Editing a minibinder against a Nostoc adhesin-like protein

The binder covers a largely hydrophobic surface formed by several strands, a neighbouring helix and a long loop. This surface belongs to a surface-adhesin protein E-like domain-containing protein from Nostoc, and the binder is a 65-residue helical minibinder.

Target sequence: MIKKLIALSILPSTVCLPVNAQIASQWIPVAKGVQGEIFSIDKNSIQPSGSAYGFWVHIDHTQGNISATRMYMAADCGTDAIQYAWIIEANQSGQVTKNEQLNMPAMQAQSGTVNSQLVNAVCTGFSTDPQLAALTRRAQTNAEAITKAMQSAANMYK

Starting binder sequence: MSRKELFEEFLEKLKKIMPPEEAEELFRFIKKQGKKIDTNEELKELIDLYKKILEYFGFDEDDEE

This is the structural model for those sequences.
Amino acid sequence: MIKKLIALSILPSTVCLPVNAQIASQWIPVAKGVQGEIFSIDKNSIQPSGSAYGFWVHIDHTQGNISATRMYMAADCGTDAIQYAWIIEANQSGQVTKNEQLNMPAMQAQSGTVNSQLVNAVCTGFSTDPQLAALTRRAQTNAEAITKAMQSAANMYK
Amino acid sequence: MSRKELFEEFLEKLKKIMPPEEAEELFRFIKKQGKKIDTNEELKELIDLYKKILEYFGFDEDDEE
Repeated sequence: MIKKLIALSILPSTVCLPVNAQIASQWIPVAKGVQGEIFSIDKNSIQPSGSAYGFWVHIDHTQGNISATRMYMAADCGTDAIQYAWIIEANQSGQVTKNEQLNMPAMQAQSGTVNSQLVNAVCTGFSTDPQLAALTRRAQTNAEAITKAMQSAANMYK
Repeated sequence: MSRKELFEEFLEKLKKIMPPEEAEELFRFIKKQGKKIDTNEELKELIDLYKKILEYFGFDEDDEE
């Protein structure tokens, strides 16, 4: 019913990535994936876009050659839909190995999923949980490496 | 692998991780994007990327094992 896939774009077809070198990121861990991934939202990147909000998510991976993923996402608080608009991947050395726009449709944030936790955090507010404080330190460590990689990627796309 | 086989494989995987109606809606959207892609290598990269993203957010393949 309300949880059906929504094939509407939440963001304009031309996505302007927020580039804000003078505002420090504030990574808040909000969810843990089924394989132990830690999902954090940059609270300072949240910006309105029509009836939705755009924001950066950082993903700490537990295994593999990818150290971190960053995604620009949008959440529609009226429909509980989420869209993935941009992806950046970095290897263990902090070098960007992927930096691409995504054209996936908006999808319903199913209850009990990471998507639902992201929508809830952006739309209703962040909770403070002592267990999440330890996760925040991990996200901030990887965010430094990723931020440097994002600047390098931006120079490639000028 | 042929372009048709890549799309058919992708649709079959979507049906295993989400209800059929949602799988067909997502597949239709991605097939439209795939029409703009010239090589099978690029198409496979797109499909693999979307599968990876869906796995990050809890859309895992159902293995039945």

At the start, the binder's second helix lies along the target's N103–P105 loop segment, while its third helix rests against the strands and reaches the target's helix. All structures and binding effects here are computed predictions, with no experimental measurements behind them. Each design edits the parent sequence, meaning the best one so far, and is compared with it.

1. L49A ranks far lower. In the parent, L49 on the binder's third helix packs against target K98 and L102. Alanine probably cannot reach them, and the variant has no reliable predicted placement on the target.

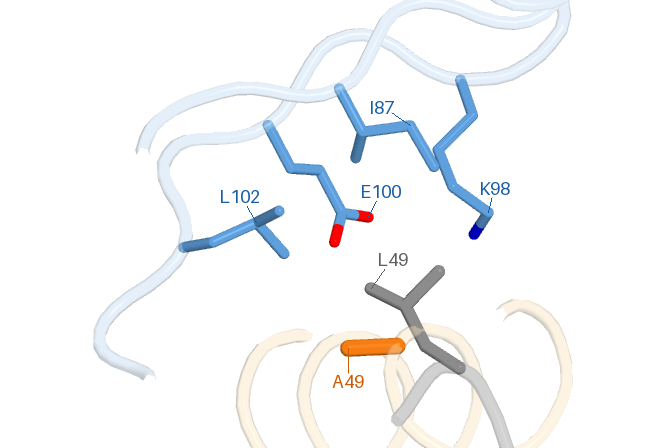
L49A overlaid on the parent's pose near target I87, K98 and L102, with the old side chain gray, the new one orange and target residues blue. The close-ups each come from a single predicted structure, whose polar contacts are dashed; the text follows the consensus of the predictions, so the two can differ.

2. With Q33L, computed binding goes down sharply. Q33, on the binder's second helix, hydrogen-bonds to the backbone of target N103. A leucine side chain cannot make that bond, which may be why no dependable complex emerges.

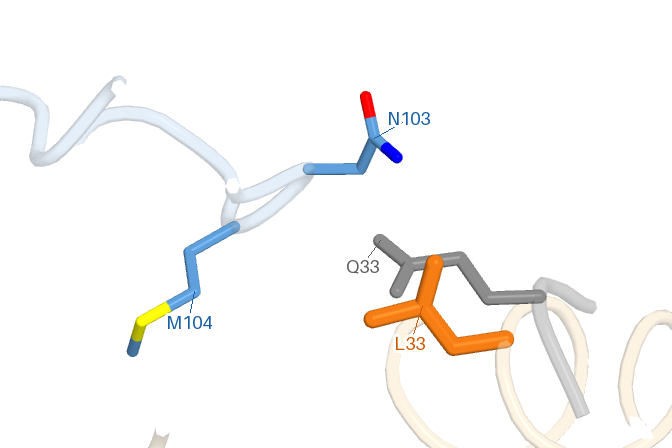
Q33L overlaid on the parent's pose, with target N103 and M104.

3. Q33M is predicted to be very harmful, and its placement is uncertain. Methionine is closer to glutamine in length and flexibility but lacks the amide that bonds to target N103. In this parent, polarity seems to matter more than reach.

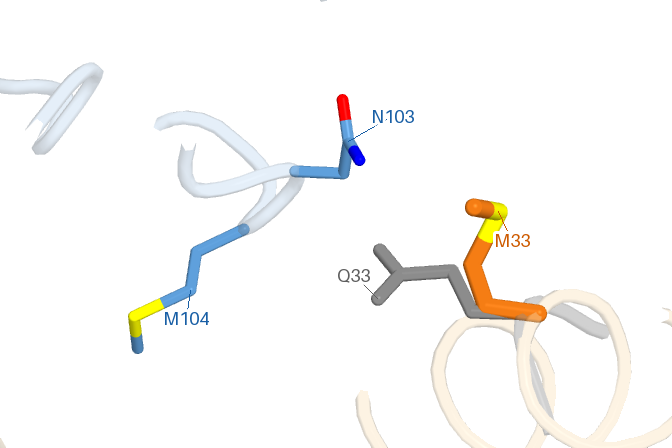
Q33M overlaid on the parent's pose, with target N103 and M104.

4. E22D and F57W together greatly decrease predicted affinity. Binder E22, on the second helix, only grazes target K4, L5 and Q110. Binder F57, on the third, fills a pocket of target F39, I59, M71, M73, Y84, N115 and L118. Tryptophan could crowd it, but the complex is poorly defined and either edit might be responsible.

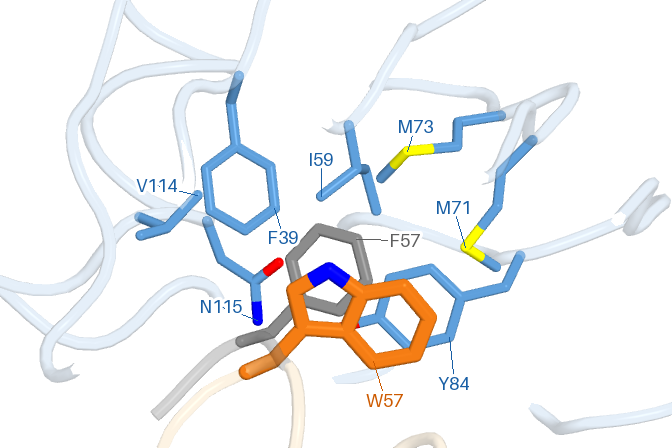
F57W overlaid on the parent's pose, with target F39, M73 and Y84.

5. F29I paired with L54Y ranks much lower. Binder F29 lies against target M104 and P105, and binder L54 against M104 and M107. One edit removes a flat ring from this loop and the other adds a bulky, more polar one. No trustworthy arrangement results, and their effects cannot be separated.

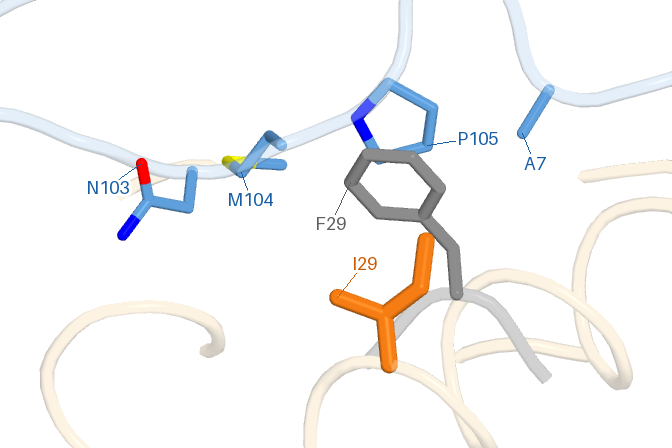
F29I with target N103, M104 and P105.

6. K32E ranks higher. Neither lysine nor glutamate at this spot on the binder's second helix keeps a steady target contact, so the contacts do not explain the gain. The charge reversal might act indirectly. K32E joins the parent sequence.

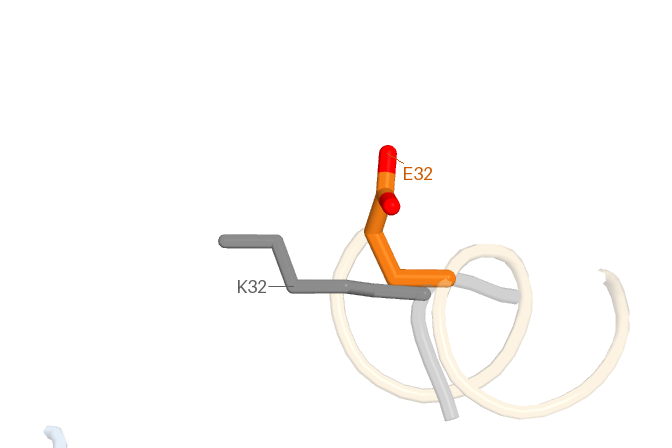
K32E, with no target residue close enough to be drawn.

7. E22D, now alone, sends computed binding far down. In the updated parent, binder E22 hydrogen-bonds to target Q110. Aspartate keeps the charge but is one carbon shorter, so it may fall short of the loop. Where this variant sits is unclear.

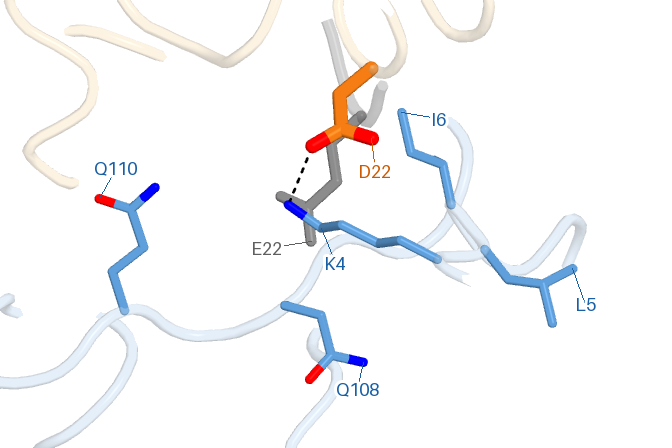
E22D with target K4, L5, Q108 and Q110.

8. F57A is predicted to be strongly harmful. The binder's ring occupies the pocket around target F39, M73 and Y84, here also touching V114. Alanine would leave that space mostly empty, a plausible reason that no convincing complex forms.

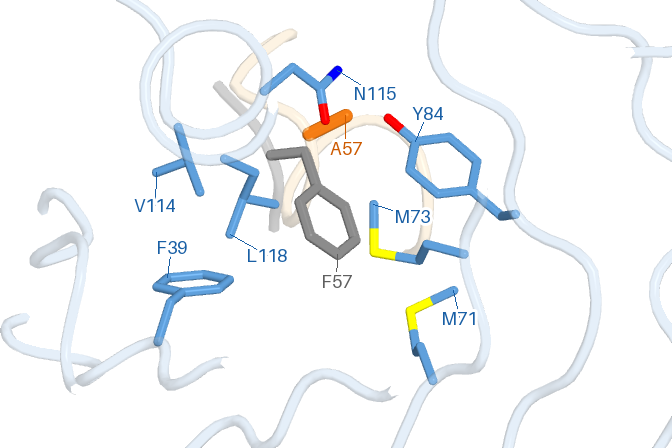
F57A overlaid on the parent's pose, with target F39, M73, Y84 and V114.

9. E25M is predicted to be harmless, ranking about level with the parent. On the binder's second helix, glutamate brushes target L5, whereas methionine brushes A106, so the hydrophobic side chain apparently finds little to bury. Binder E22 gains a hydrogen bond to the backbone of target Q108, but the edit is not kept.

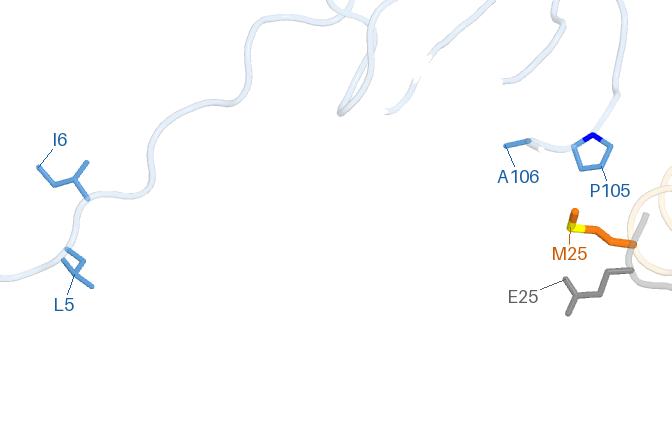
E25M with target L5, P105 and A106.

10. F57I plus D63M lowers predicted affinity steeply. Short, branched isoleucine may fit the target's F39, M73 and Y84 pocket poorly, while D63, in the binder's tail, has no lasting target contact to lose. That makes F57I the likelier cause, though the pairing and an unreliable placement leave it unproven.

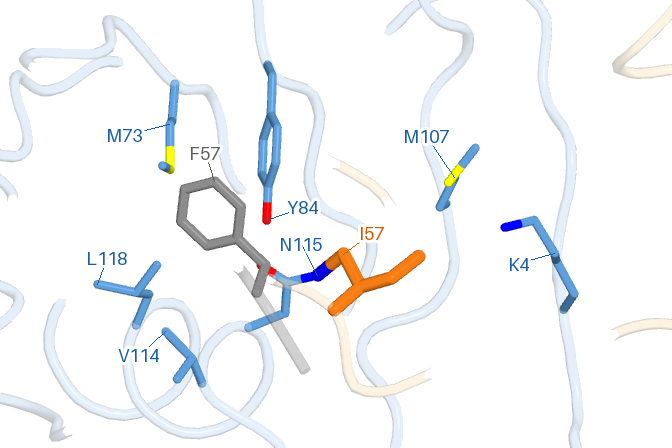
F57I with target M73, Y84, V114 and L118.

11. F57W by itself ranks far below the parent, without a credible bound arrangement. Its double ring may be too large for the space phenylalanine fills among target F39, M73 and Y84. Each half of design 4 has now proved damaging separately in the predictions.

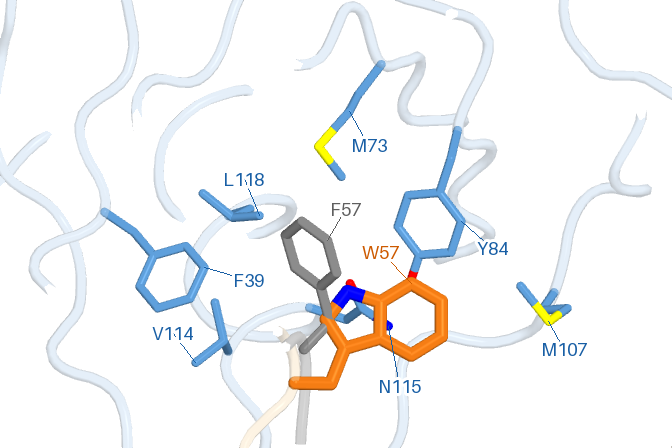
F57W overlaid on the parent's pose, with target F39, M73 and Y84.

12. With L49F, predicted affinity increases. In this parent, leucine packs only against target K98, while phenylalanine spans I87, K98 and L102. Together with L49A, this suggests that the patch rewards hydrophobic bulk. Binder E22 gains contact with target M107 and a hydrogen bond to the Q108 backbone, and binder E25 meets target P105. Binder I53 loses target M71, and binder Q33 loses its bond to target N103, so that bond is not always needed. L49F is carried forward.

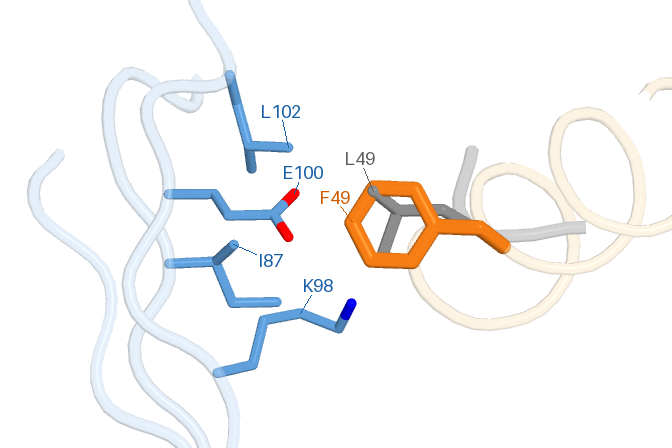
L49F with target I87, K98 and L102.

13. F29W makes computed binding go down markedly. Tryptophan touches target N103, M104 and P105 just as phenylalanine does, but neighbouring contacts vanish: binder E22 with target M107, E25 with P105, and L26 with M104. The larger ring may prop the second helix away from the loop.

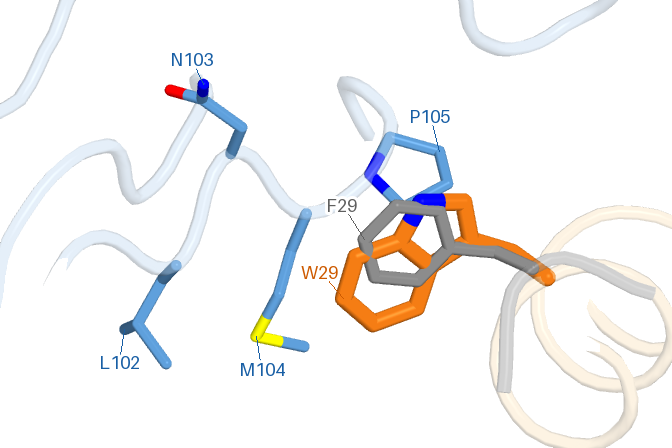
F29W with target N103, M104 and P105.

14. Combining E22D with F57M is predicted to be very harmful, leaving no well-defined complex. Binder E22 packs against target M107 and Q108 and bonds to the Q108 backbone, while binder F57 fills the pocket. Design 7 suggests that shortening E22 could suffice, so this says little about methionine.

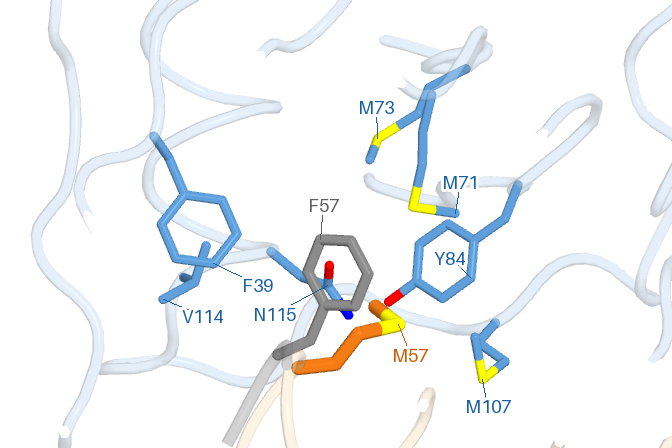
F57M overlaid on the parent's pose, with target F39, M73 and Y84.

15. F29H ranks much lower, and its position on the target is uncertain. Histidine keeps a ring but is smaller and more polar than phenylalanine, probably a poor exchange against target N103 and the nonpolar M104 and P105.

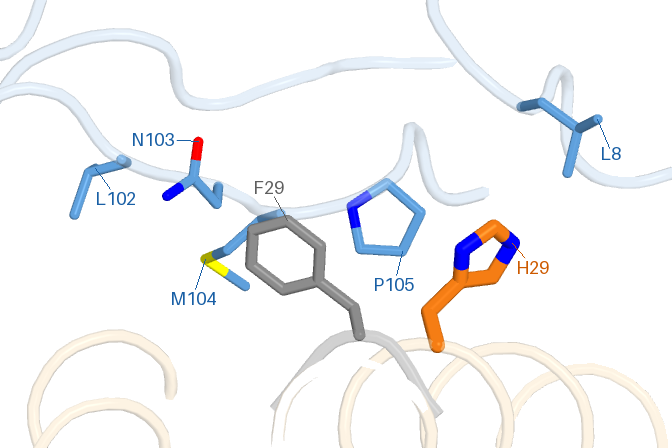
F29H with target N103, M104 and P105.

16. E25R together with F57M is predicted to be helpful. Binder E25 packs against target L8 and P105, whereas arginine only skims L5, P105 and A106. Binder M57 retains target F39, M73 and Y84 but gives up M71, V114, N115 and L118. Nearby, binder Y50 gains target L102 and binder I53 loses target M104. Flexible methionine may adapt to the pocket as the other replacements cannot, but the contacts do not clearly explain the gain, and neither edit can be credited alone. Both enter the parent sequence.

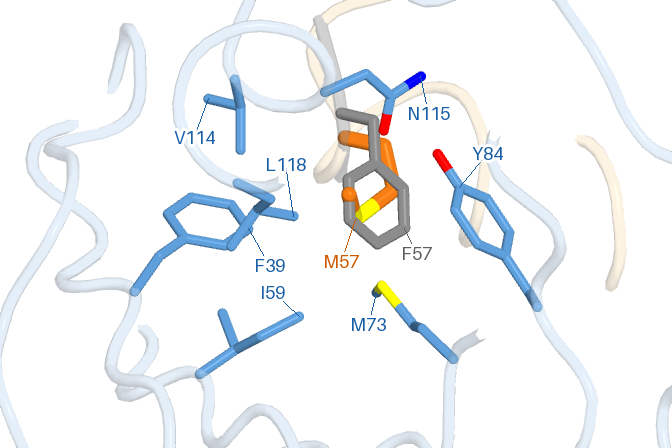
F57M with target F39, M73, Y84 and V114.

17. F29H on this new parent decreases predicted affinity greatly. Histidine keeps target P105 but loses phenylalanine's contacts with N103 and M104, and binder Y56 loses target I59. This supports the idea that the smaller, polar ring covers the loop poorly.

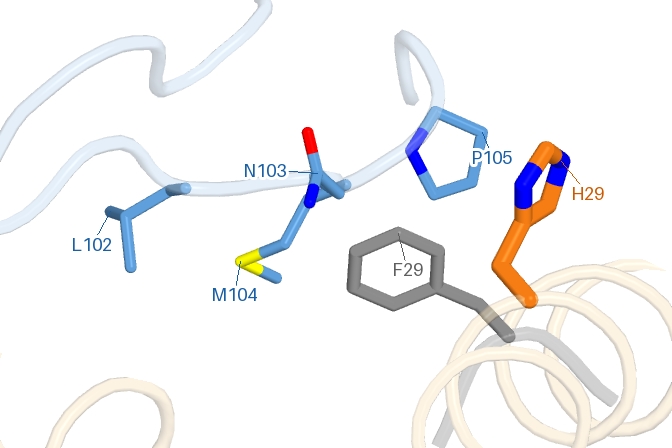
F29H with target L102, N103, M104 and P105.

18. L26I ranks far lower. Leucine, on the binder's second helix, packs against target M104, while isoleucine reaches M104, P105 and M107. The broader contact does not explain the drop. Branching next to the backbone may strain the helix or its packing.

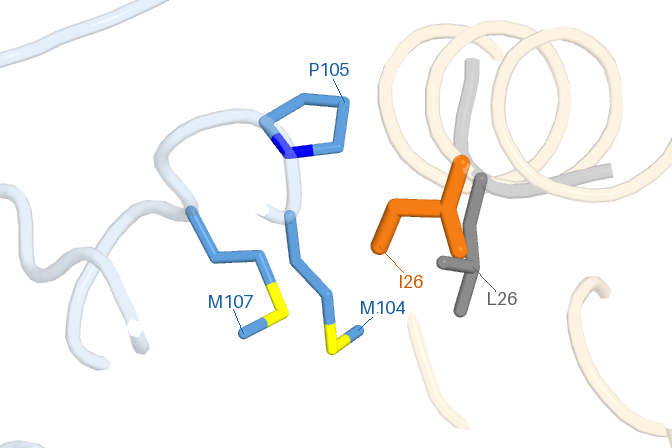
L26I with target M104, P105 and M107.

The best overall is design 16, which carries E25R, K32E, L49F and F57M. It ranks far higher than the start, and its interface is predicted with confidence.

Final binder sequence: MSRKELFEEFLEKLKKIMPPEEAERLFRFIKEQGKKIDTNEELKELIDFYKKILEYMGFDEDDEE

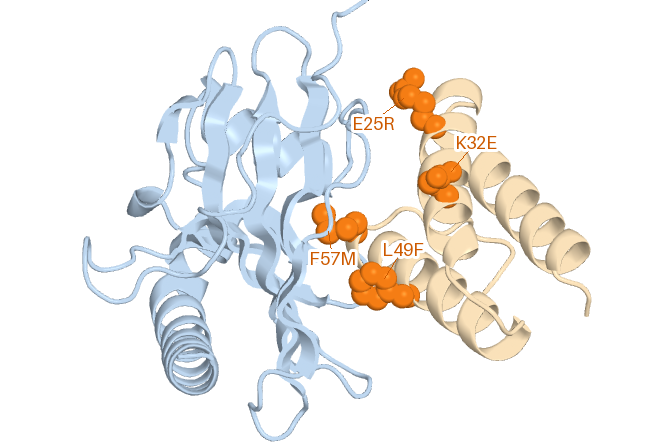
The whole final complex, with the target pale blue, the binder pale orange and side chains that differ from the start as orange spheres.

Along the target's loop, the predictions favor binder F29 against N103–P105, L26 against M104, and E22, long enough to reach the Q108 backbone. Over the strands, they favor a large hydrophobic residue at binder position 49, where phenylalanine covers target I87, K98 and L102. The target's F39, M73 and Y84 pocket takes phenylalanine at binder position 57, or methionine when accompanied by R25. Binder Y50, K52, I53, Y56 and F59 complete the interface, though they were never varied. Positions 25 and 32 make little direct contact, and the preference for E32 remains unexplained.

The predictions argue against alanine at binder positions 49 and 57, tryptophan at 29 and 57, histidine at 29, aspartate at 22, isoleucine at 26 and, at least in the starting sequence, leucine or methionine at 33. They favor hydrophobic side chains of closely matched size and shape, since extra bulk or extra contact alone does not ensure a higher rank.